Biochemist: Our target is a TfoX N-terminal domain-containing protein from Bacteroidota: MAYDEDLEKRLDAALNVFQKSISNYLSKKKMFGGLAIMYKGKMTVGIVKNDLMVRVVEGKMKDILKMDSVRPMDFTNRPLKEFIYVSSDGFKTEEELQNWIELGIEHAQNKLKQ

The starting binder is an antibody Fv: VH: QVQLQESGPGLVKPSETLSLTCTVSGFSMSDLYLHWVRQAPGKGLEWLGVIRRDGSTTYNTPFTSRLTISVDTSKNQFSLKLSSVTAADTAVYYCARGHYGVMSHWGQGTLVTVSS VL: EIVLTQSPDFQSVTPKEKVTITCRASQSVGGKLHWYQQKPDQSPKLLIKHAEYEASGIPSRFSGSGSGTDFTLTINSLEAEDAATYYCQQSSSSILTFGQGTKLEIK

Here is the predicted structure of the unmutated complex.
């Protein structure tokens, strides 16, 4: 199934506002019938149909999941403590979209330090 | 910020059609997931059905032949129609909104009495 | 249809005590189990979503746990305002169902 191409355009625009020390390491990868943004080879955010997929450091999951537009990834028998889906109510503004991307980049940076 | 308000007649005669409207504000219609739930006096919650952002519906099994849920996006309104009602359909009717089966926002409810 | 069975149906409790309410599903629902509170003459209010995550604005004394078929809502240090009926609800099936409810009264 295709993913939301208008959301991809919004995502591309949001990625252009990051400093070059970050944007130089961002790349796009097709996966899972969707799209993922990689930072130094680590997944940050993606698009699955009309939803944003975001990797979030485990310590922030509890507070973020309080938002009604956010749900955990729960379709496997494995715990997915660092993955969420965000419905479009959660990224109506470009500021909101950028905040999600920042969380995904934070996760990738944290993993690179480990 | 998200508000839901049920409205419609409080009294419906047996065999007629119960018709309710839920007026919504404070969210994008592109994220439509609206549920109808009812509660008979002194009883528990009973899920009736949902309408999704693509307009598709799912109805609880006992209601598949009698229930219609629809949306009028120009009016920010959702509708419930339940045909051929009996006294067993007397209940408080709620509309509720949320993502993927989690009902995070509820209307105040409206009592519908089915009586001759 | 996935049947949710709550226990107990009714419990009279003393303020500041710990209260535990259980919900058992007739088949696995994974983590797709949610809890609601309904005070007399009020609409239901979402407490816990996806088994363990408090909704916005919910006091920290409420917590949820469980997965699969067995789930628990816990109220640490019960307050008088917690007198209400509590419902579990699953979203694993396209047909959503609620438990029968657990009514808490304050002694």
């Amino acid at each position: 199934m295709a993913y939301d191409e208008d959301l991809e355009k919004r995502l591309d625009a949001a990625l252009n506002v990051f400093q070059k020390s970050i944007s130089n390491y961002l790349s796009k990868k097709k996966m899972f019938g969707g799209l993922a943004i990689m930072y130094k080879g680590k997944m940050t955010v993606g698009i699955v149909k009309n939803d944003l997929m975001v990797r979030v450091v485990e310590g922030k999951m509890k507070d973020i999941l309080k938002m009604d537009s956010v749900r955990p990834m729960d379709f496997t028998n494995r715990p997915l403590k660092e993955f969420i889906y965000v419905s479009s109510d959660g990224f109506k503004t470009e500021e909101e979209l950028q905040n999600w991307i920042e969380l995904g980049i934070e996760h990738a940076q944290n993993k690179l330090k480990q | 910020q998200v508000q839901l308000q049920e409205s419609g007649p409080g009294l419906v005669k047996p065999s007629e059609t119960l018709s309710l409207t839920c007026t919504v504000s404070g969210f994008s219609m592109s994220d439509l997931y609206l549920h109808w739930v009812r509660q008979a006096p002194g009883k528990g919650l009973e899920w009736l059905g949902v309408i999704r952002r693509d307009g598709s519906t799912t109805y609880n099994t006992p209601f598949t032949s009698r229930l219609t849920i629809s949306v009028d996006t120009s009016k920010n309104q959702f509708s419930l129609k339940l045909s051929s009602v009996t006294a067993a359909d007397t209940a408080v009717y709620y509309c509720a909104r949320g993502h993927y089966g989690v009902m995070s926002h509820w209307g105040q409810g409206t009592l519908v009495t089915v009586s001759s | 249809e996935i049947v949710l069975t709550q226990s107990p149906d009714f419990q009279s409790v003393t303020p500041k005590e710990k209260v535990t309410i259980t919900c058992r599903a007739s088949q696995s629902v994974g983590g797709k189990l949610h809890w609601y509170q309904q005070k007399p003459d009020q609409s239901p209010k979402l407490l816990i979503k996806h088994a363990e995550y408090e909704a916005s604005g919910i006091p920290s004394r409420f917590s949820g746990s469980g997965s699969g078929t067995d789930f628990t809502l816990t109220i640490n240090s019960l307050e008088a305002e917690d007198a209400a009926t509590y419902y579990c609800q699953q979203s694993s099936s396209s047909i959503l169902t609620f438990g029968q409810g657990t009514k808490l009264e304050i002694k």

How does it sit?

Structural biologist: All structures and binding effects here are computed estimates, untested by experiment. Numbering runs sequentially along each chain. VH D31, R97 and H99 gather around target S87, S88 and D89, VH S104 and H105 hydrogen-bond to target D68, and VH Y100 and VL H50 lie against target R71. The framework residue VL K49 hydrogen-bonds to the backbone of target L65, M67 and V70.

Biochemist: VL A55, in CDR-L2, grazes target K66. Would VL A55F likely compromise the binder's hold?

Structural biologist: Unlikely; the predicted hold tightens, making this the incumbent, the design later rounds build on. The ring rests against target D68, and VL S56 gains a backbone-to-backbone hydrogen bond with target K66. The larger side chain probably fills space that alanine leaves open.

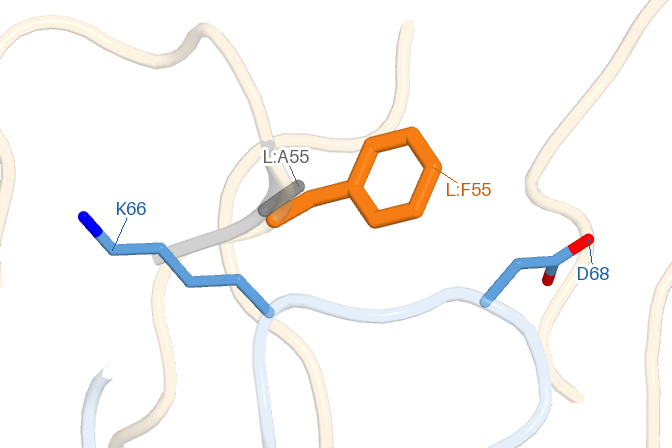
VL A55F near target K66 and D68, with the old side chain gray, the new one orange and target residues blue. These views use one predicted model apiece and draw its polar contacts as dashes; the description keeps to bonds found in a majority of the models.

Biochemist: VH R53 hydrogen-bonds to target S88, VL F55 meets target D68, and VL S92 has no stable partner. True or false: VH R53E with VL F55A/S92Y binds less tightly than the incumbent.

Structural biologist: True, far less tightly in the prediction. Both contacts go, as do the bonds from VH R97 and S104 to target D68 and from VL S56 to target K66. Undoing the phenylalanine probably contributes, though the substitutions aren't separated.

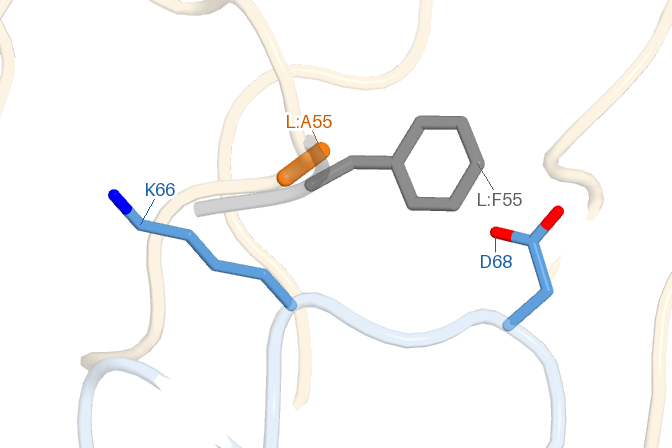
VL F55A with target K66 and D68.

Biochemist: VH Y100 touches target D51 and R71, while VH S104 and VL F55 meet target D68. Rate VH Y100A/S104G with VL F55R as positive, negative or null for affinity.

Structural biologist: Strongly negative, by prediction. VL R55 forms a salt bridge with target D68, but the shortened VH residues lose their hydrogen bonds, and VH R97 loses its own bridge to that aspartate. The new charge pair apparently cannot repay those losses.

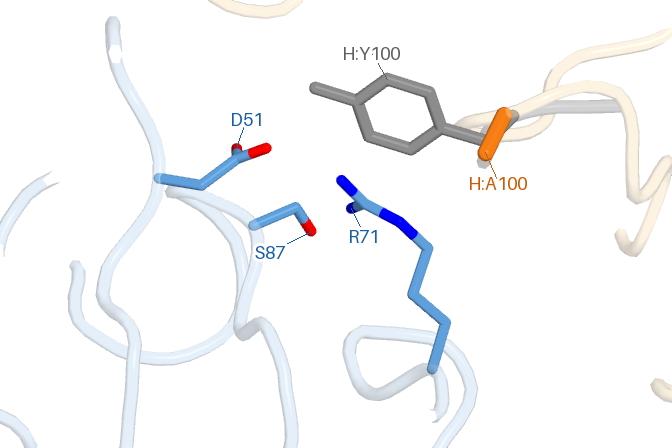
VH Y100A with target D51, R71 and S87.

Biochemist: VH L32, in CDR-H1, makes no lasting contact. If the binder carried VH L32H, would binding get stronger?

Structural biologist: Yes, it is predicted to strengthen, and this becomes the incumbent. Histidine settles against target D89, plausibly suiting a carboxylate better than leucine does. VH R97 and H99 give up contacts with that aspartate, while VH R53 gains a salt bridge to target D51.

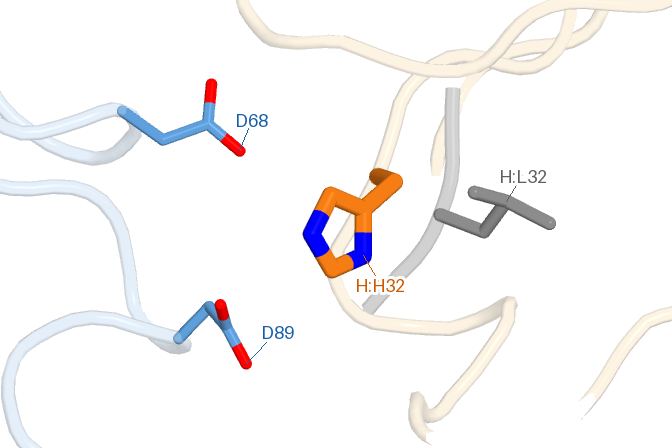
VH L32H with target D68 and D89.

Biochemist: In this incumbent, VL G31 of CDR-L1 has no consistent contact. Would VL G31S likely compromise the hold?

Structural biologist: Unlikely; the modelled hold stays about the same, so glycine remains. Serine hydrogen-bonds to target D74 and lies against target R78 and P79, yet these added contacts bring no evident benefit.

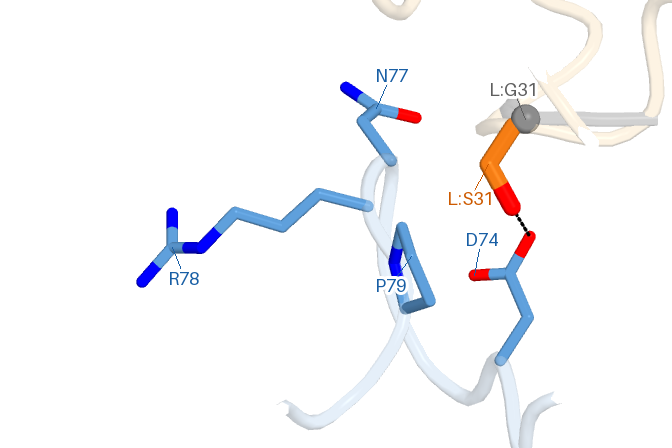
VL G31S with target D74, N77, R78 and P79.

Biochemist: VH S30, in CDR-H1, doesn't engage the target. True or false: VH S30T binds less tightly than the incumbent.

Structural biologist: False; computed binding is roughly equal, and serine stays. Threonine finds no partner either, so its extra methyl probably matters little.

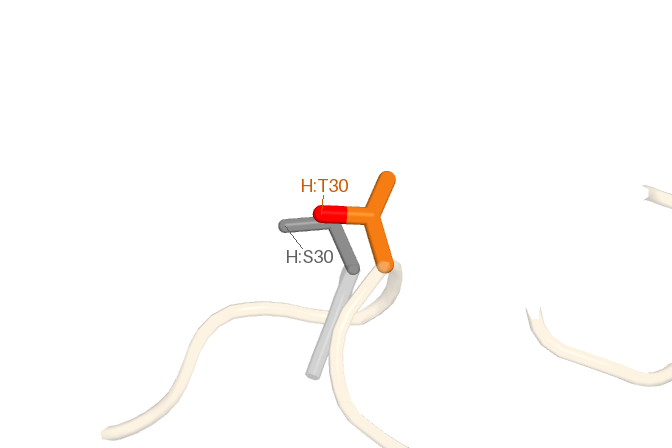
VH S30T, with no target residue close enough to draw.

Biochemist: VL E54, in CDR-L2, lies against target K66 and forms a salt bridge with it. How would you rate VL E54Q for affinity?

Structural biologist: Null is the prediction, so the incumbent stands. Glutamine only brushes target L65 and K66. The lost bridge may be worth little because water competes for both charges.

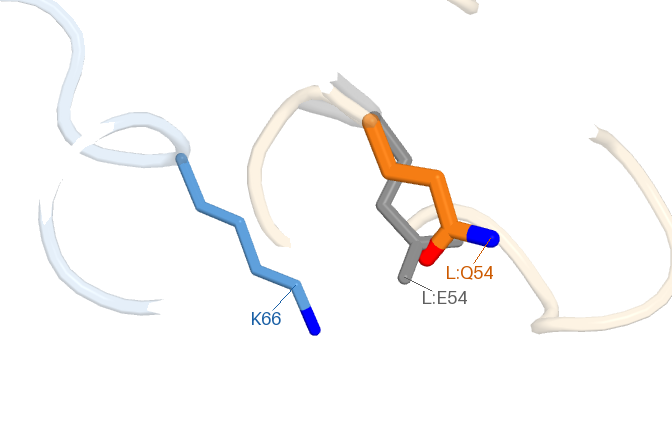
VL E54Q with target K66.

Biochemist: VH H99 contacts target D68 and S87, VL G30 grazes target T76, and VL H50 rests on target R71 and P72. With VH H99K and VL G30H/H50Q, would binding get stronger?

Structural biologist: No, it is predicted to weaken greatly, and the variant is dropped. No reliable arrangement of the complex emerges, so new contacts can't be read. The original histidine rings may supply a fit that flexible side chains cannot, but no single substitution can be blamed.

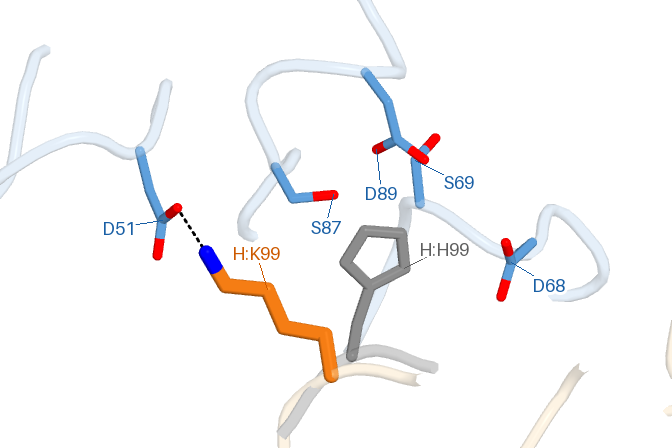
VH H99K with target D51, D68, S69, S87 and D89.

Biochemist: VH G55, in CDR-H2, has no regular target partner. Would VH G55L likely loosen the hold?

Structural biologist: Unlikely; the expected hold is much the same, and glycine is kept. Leucine appears too distant to bury itself against the target.

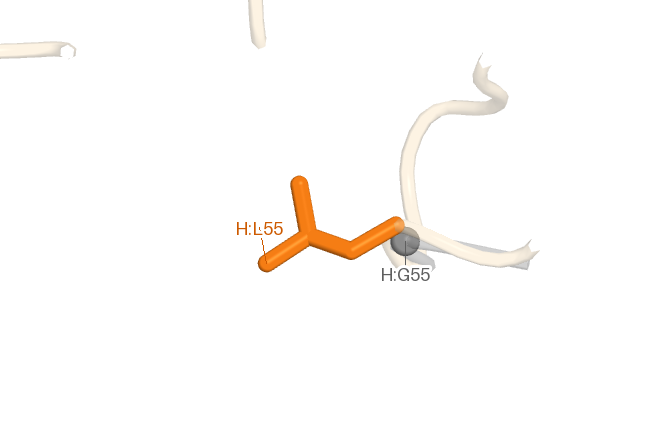
VH G55L, with no target residue near enough to show.

Biochemist: VL K32, in CDR-L1, forms a salt bridge with target D74. True or false: VL K32S binds less tightly.

Structural biologist: True, predicted binding is weaker, so lysine stays. Serine scarcely reaches target D74, and a backbone hydrogen bond gained there by VL G31 doesn't compensate. Lysine's length and charge probably matter here.

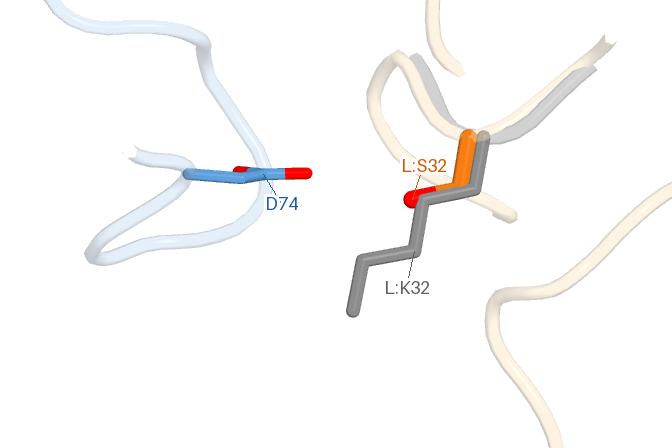
VL K32S with target D74.

Biochemist: VH H105 now only skims target D68, VL S28 lacks a partner, and VL E54 pairs with target K66. Rate VH H105Y with VL S28Q/E54D for affinity.

Structural biologist: Most likely null, as modelled, and none is kept. The tyrosine leans on target D68, the glutamine grazes target N77, and the aspartate preserves the bridge, while VH D31 loses its packing against target D89. Small gains and losses may cancel.

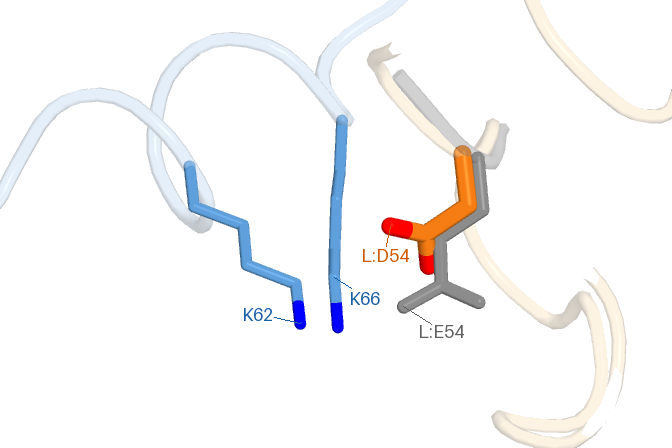
VL E54D with target K62 and K66.

Biochemist: VH D31 touches target S88, D89 and K92, VH H32 meets target D89, and VL Y53 covers target L65. Would VH D31Y/H32K with VL Y53E strengthen binding?

Structural biologist: No, computed binding weakens sharply, and the incumbent stays. The variant can't be placed with confidence. Removing the salt bridge to target K92 and putting a charge beside hydrophobic target L65 are both plausible costs.

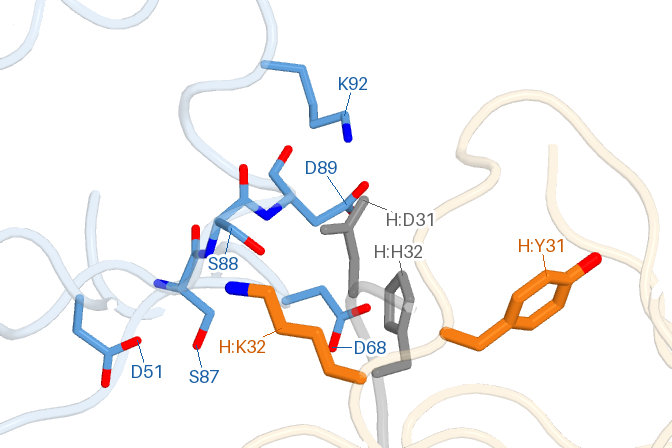
VH D31Y/H32K laid onto the earlier design's pose, with target D51, D68, S87, S88, D89 and K92.

Biochemist: Return to VL E54 and its bridge to target K66. Would VL E54L likely compromise the hold?

Structural biologist: Unlikely; the predicted hold is about level, leaving the incumbent in place. Leucine makes only glancing contact with target K66, again suggesting that this bridge is dispensable.

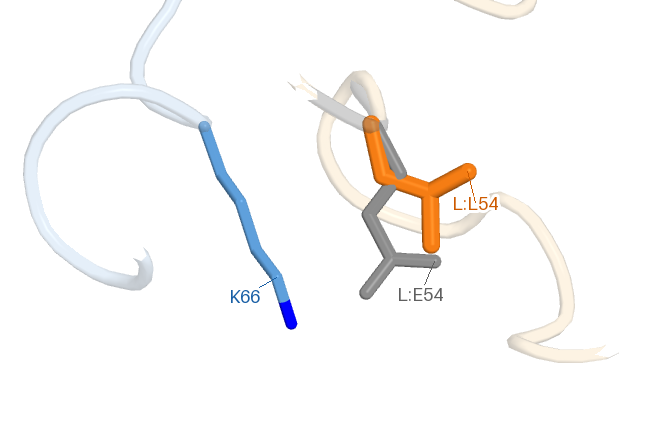
VL E54L with target K66.

Biochemist: VL K32 pairs with target D74, VL K49 bonds to the target backbone, and VL F55 lies on target D68. True or false: VL K32N/K49N/F55E binds less tightly.

Structural biologist: True, by a wide predicted margin, so it is discarded. There is no trustworthy bound structure to inspect. I infer that the asparagines lack the lysines' reach and charge, and that glutamate repels target D68, but their shares are unknown.

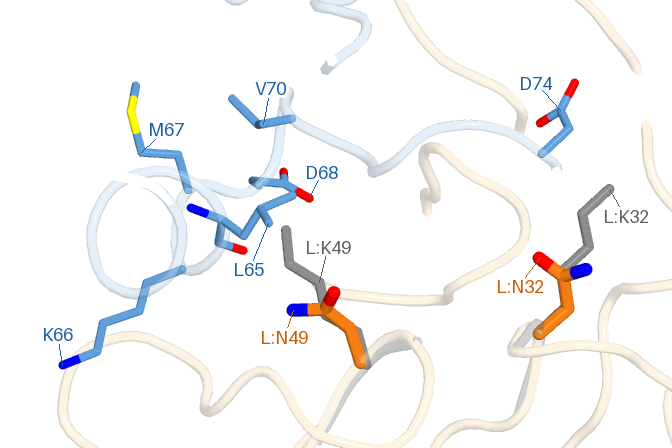
VL K49N/K32N laid onto the earlier design's pose, with target L65, K66, M67, D68, V70 and D74.

Biochemist: VL S28, in CDR-L1, has no persistent contact. Is VL S28N positive, negative or null for affinity?

Structural biologist: Null, as computed, and serine remains. Asparagine doesn't engage the target either, which probably explains it.

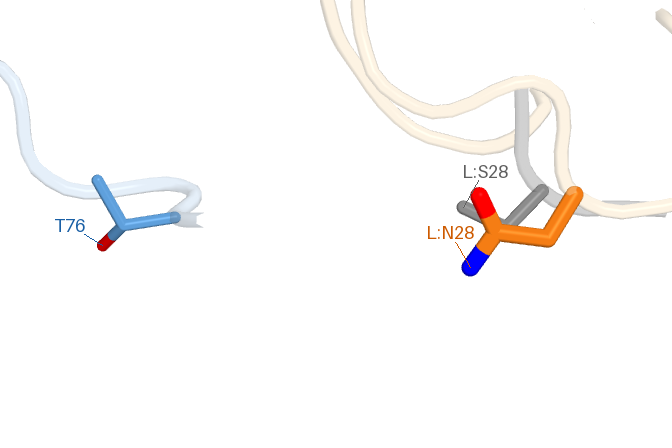
VL S28N with target T76.

Biochemist: VH Y33 in CDR-H1 and VH R52 in CDR-H2 lack stable target contacts, while VL E54 still pairs with target K66. If the binder carried VH Y33W/R52K and VL E54Q, would binding get stronger?

Structural biologist: Yes, it is predicted to, and this becomes the incumbent. The contacts don't explain why: neither new VH residue engages the target, and the glutamine just brushes target L65 and K66. VL E54Q alone is neutral, which points to the VH substitutions or the combination.

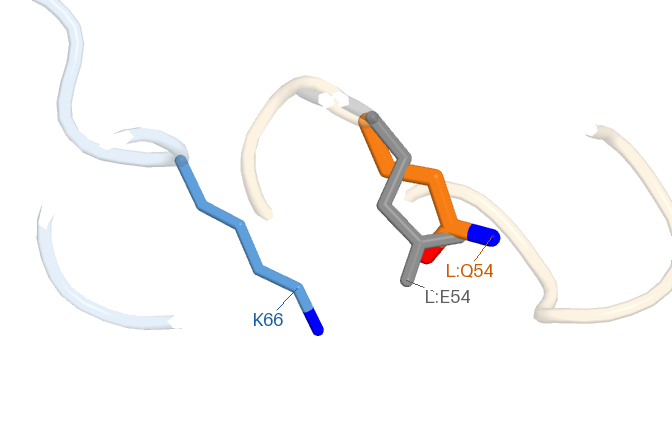
VL E54Q beside target K66.

Biochemist: Which design is best overall?

Structural biologist: That one, carrying VH L32H/Y33W/R52K and VL E54Q/A55F. It is predicted to bind far better than the start, with a confidently modelled interface. Its sequence is: VH: QVQLQESGPGLVKPSETLSLTCTVSGFSMSDHWLHWVRQAPGKGLEWLGVIKRDGSTTYNTPFTSRLTISVDTSKNQFSLKLSSVTAADTAVYYCARGHYGVMSHWGQGTLVTVSS VL: EIVLTQSPDFQSVTPKEKVTITCRASQSVGGKLHWYQQKPDQSPKLLIKHAEYQFSGIPSRFSGSGSGTDFTLTINSLEAEDAATYYCQQSSSSILTFGQGTKLEIK

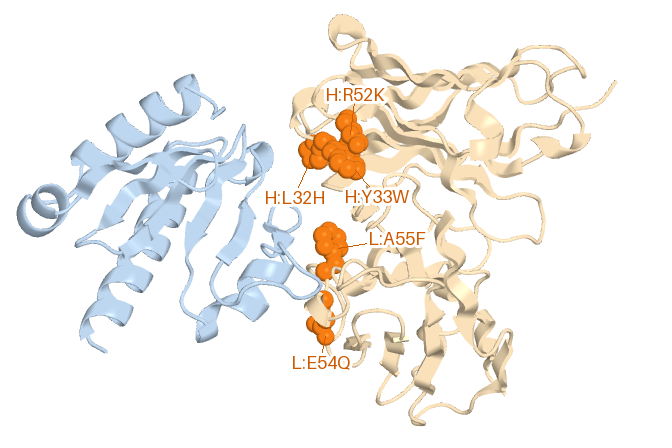
The whole final complex, with the target pale blue, the binder pale orange and side chains that differ from the start as orange spheres.

Biochemist: So what does this target want from a binder?

Structural biologist: The predictions favor surrounding its aspartates with rings, hydrogen-bond donors and well-placed positive charges. Target D68 takes phenylalanine at VL 55, arginine at VH 97 and serine at VH 104. Target D89 takes histidines at VH 32 and 99, and target D51 takes VH R53 and Y100. Single substitutions support VL F55, VH H32 and VL K32, although that lysine's bridge to target D74 isn't among the final modelled contacts.

The predictions also favor keeping VL K49 against the target backbone, VH D31 paired with target K92, and the rings of VL H50 and Y53 on target R71 and L65 respectively, though these are only changed in groups. VL 54 tolerates acidic, polar and hydrophobic side chains, and extra contacts at VL 31 bring no clear gain. Avoid trading VL K32 for a short neutral residue, and avoid replacing several of the interface's rings and hydrogen-bonding side chains at once, even when a new salt bridge is on offer.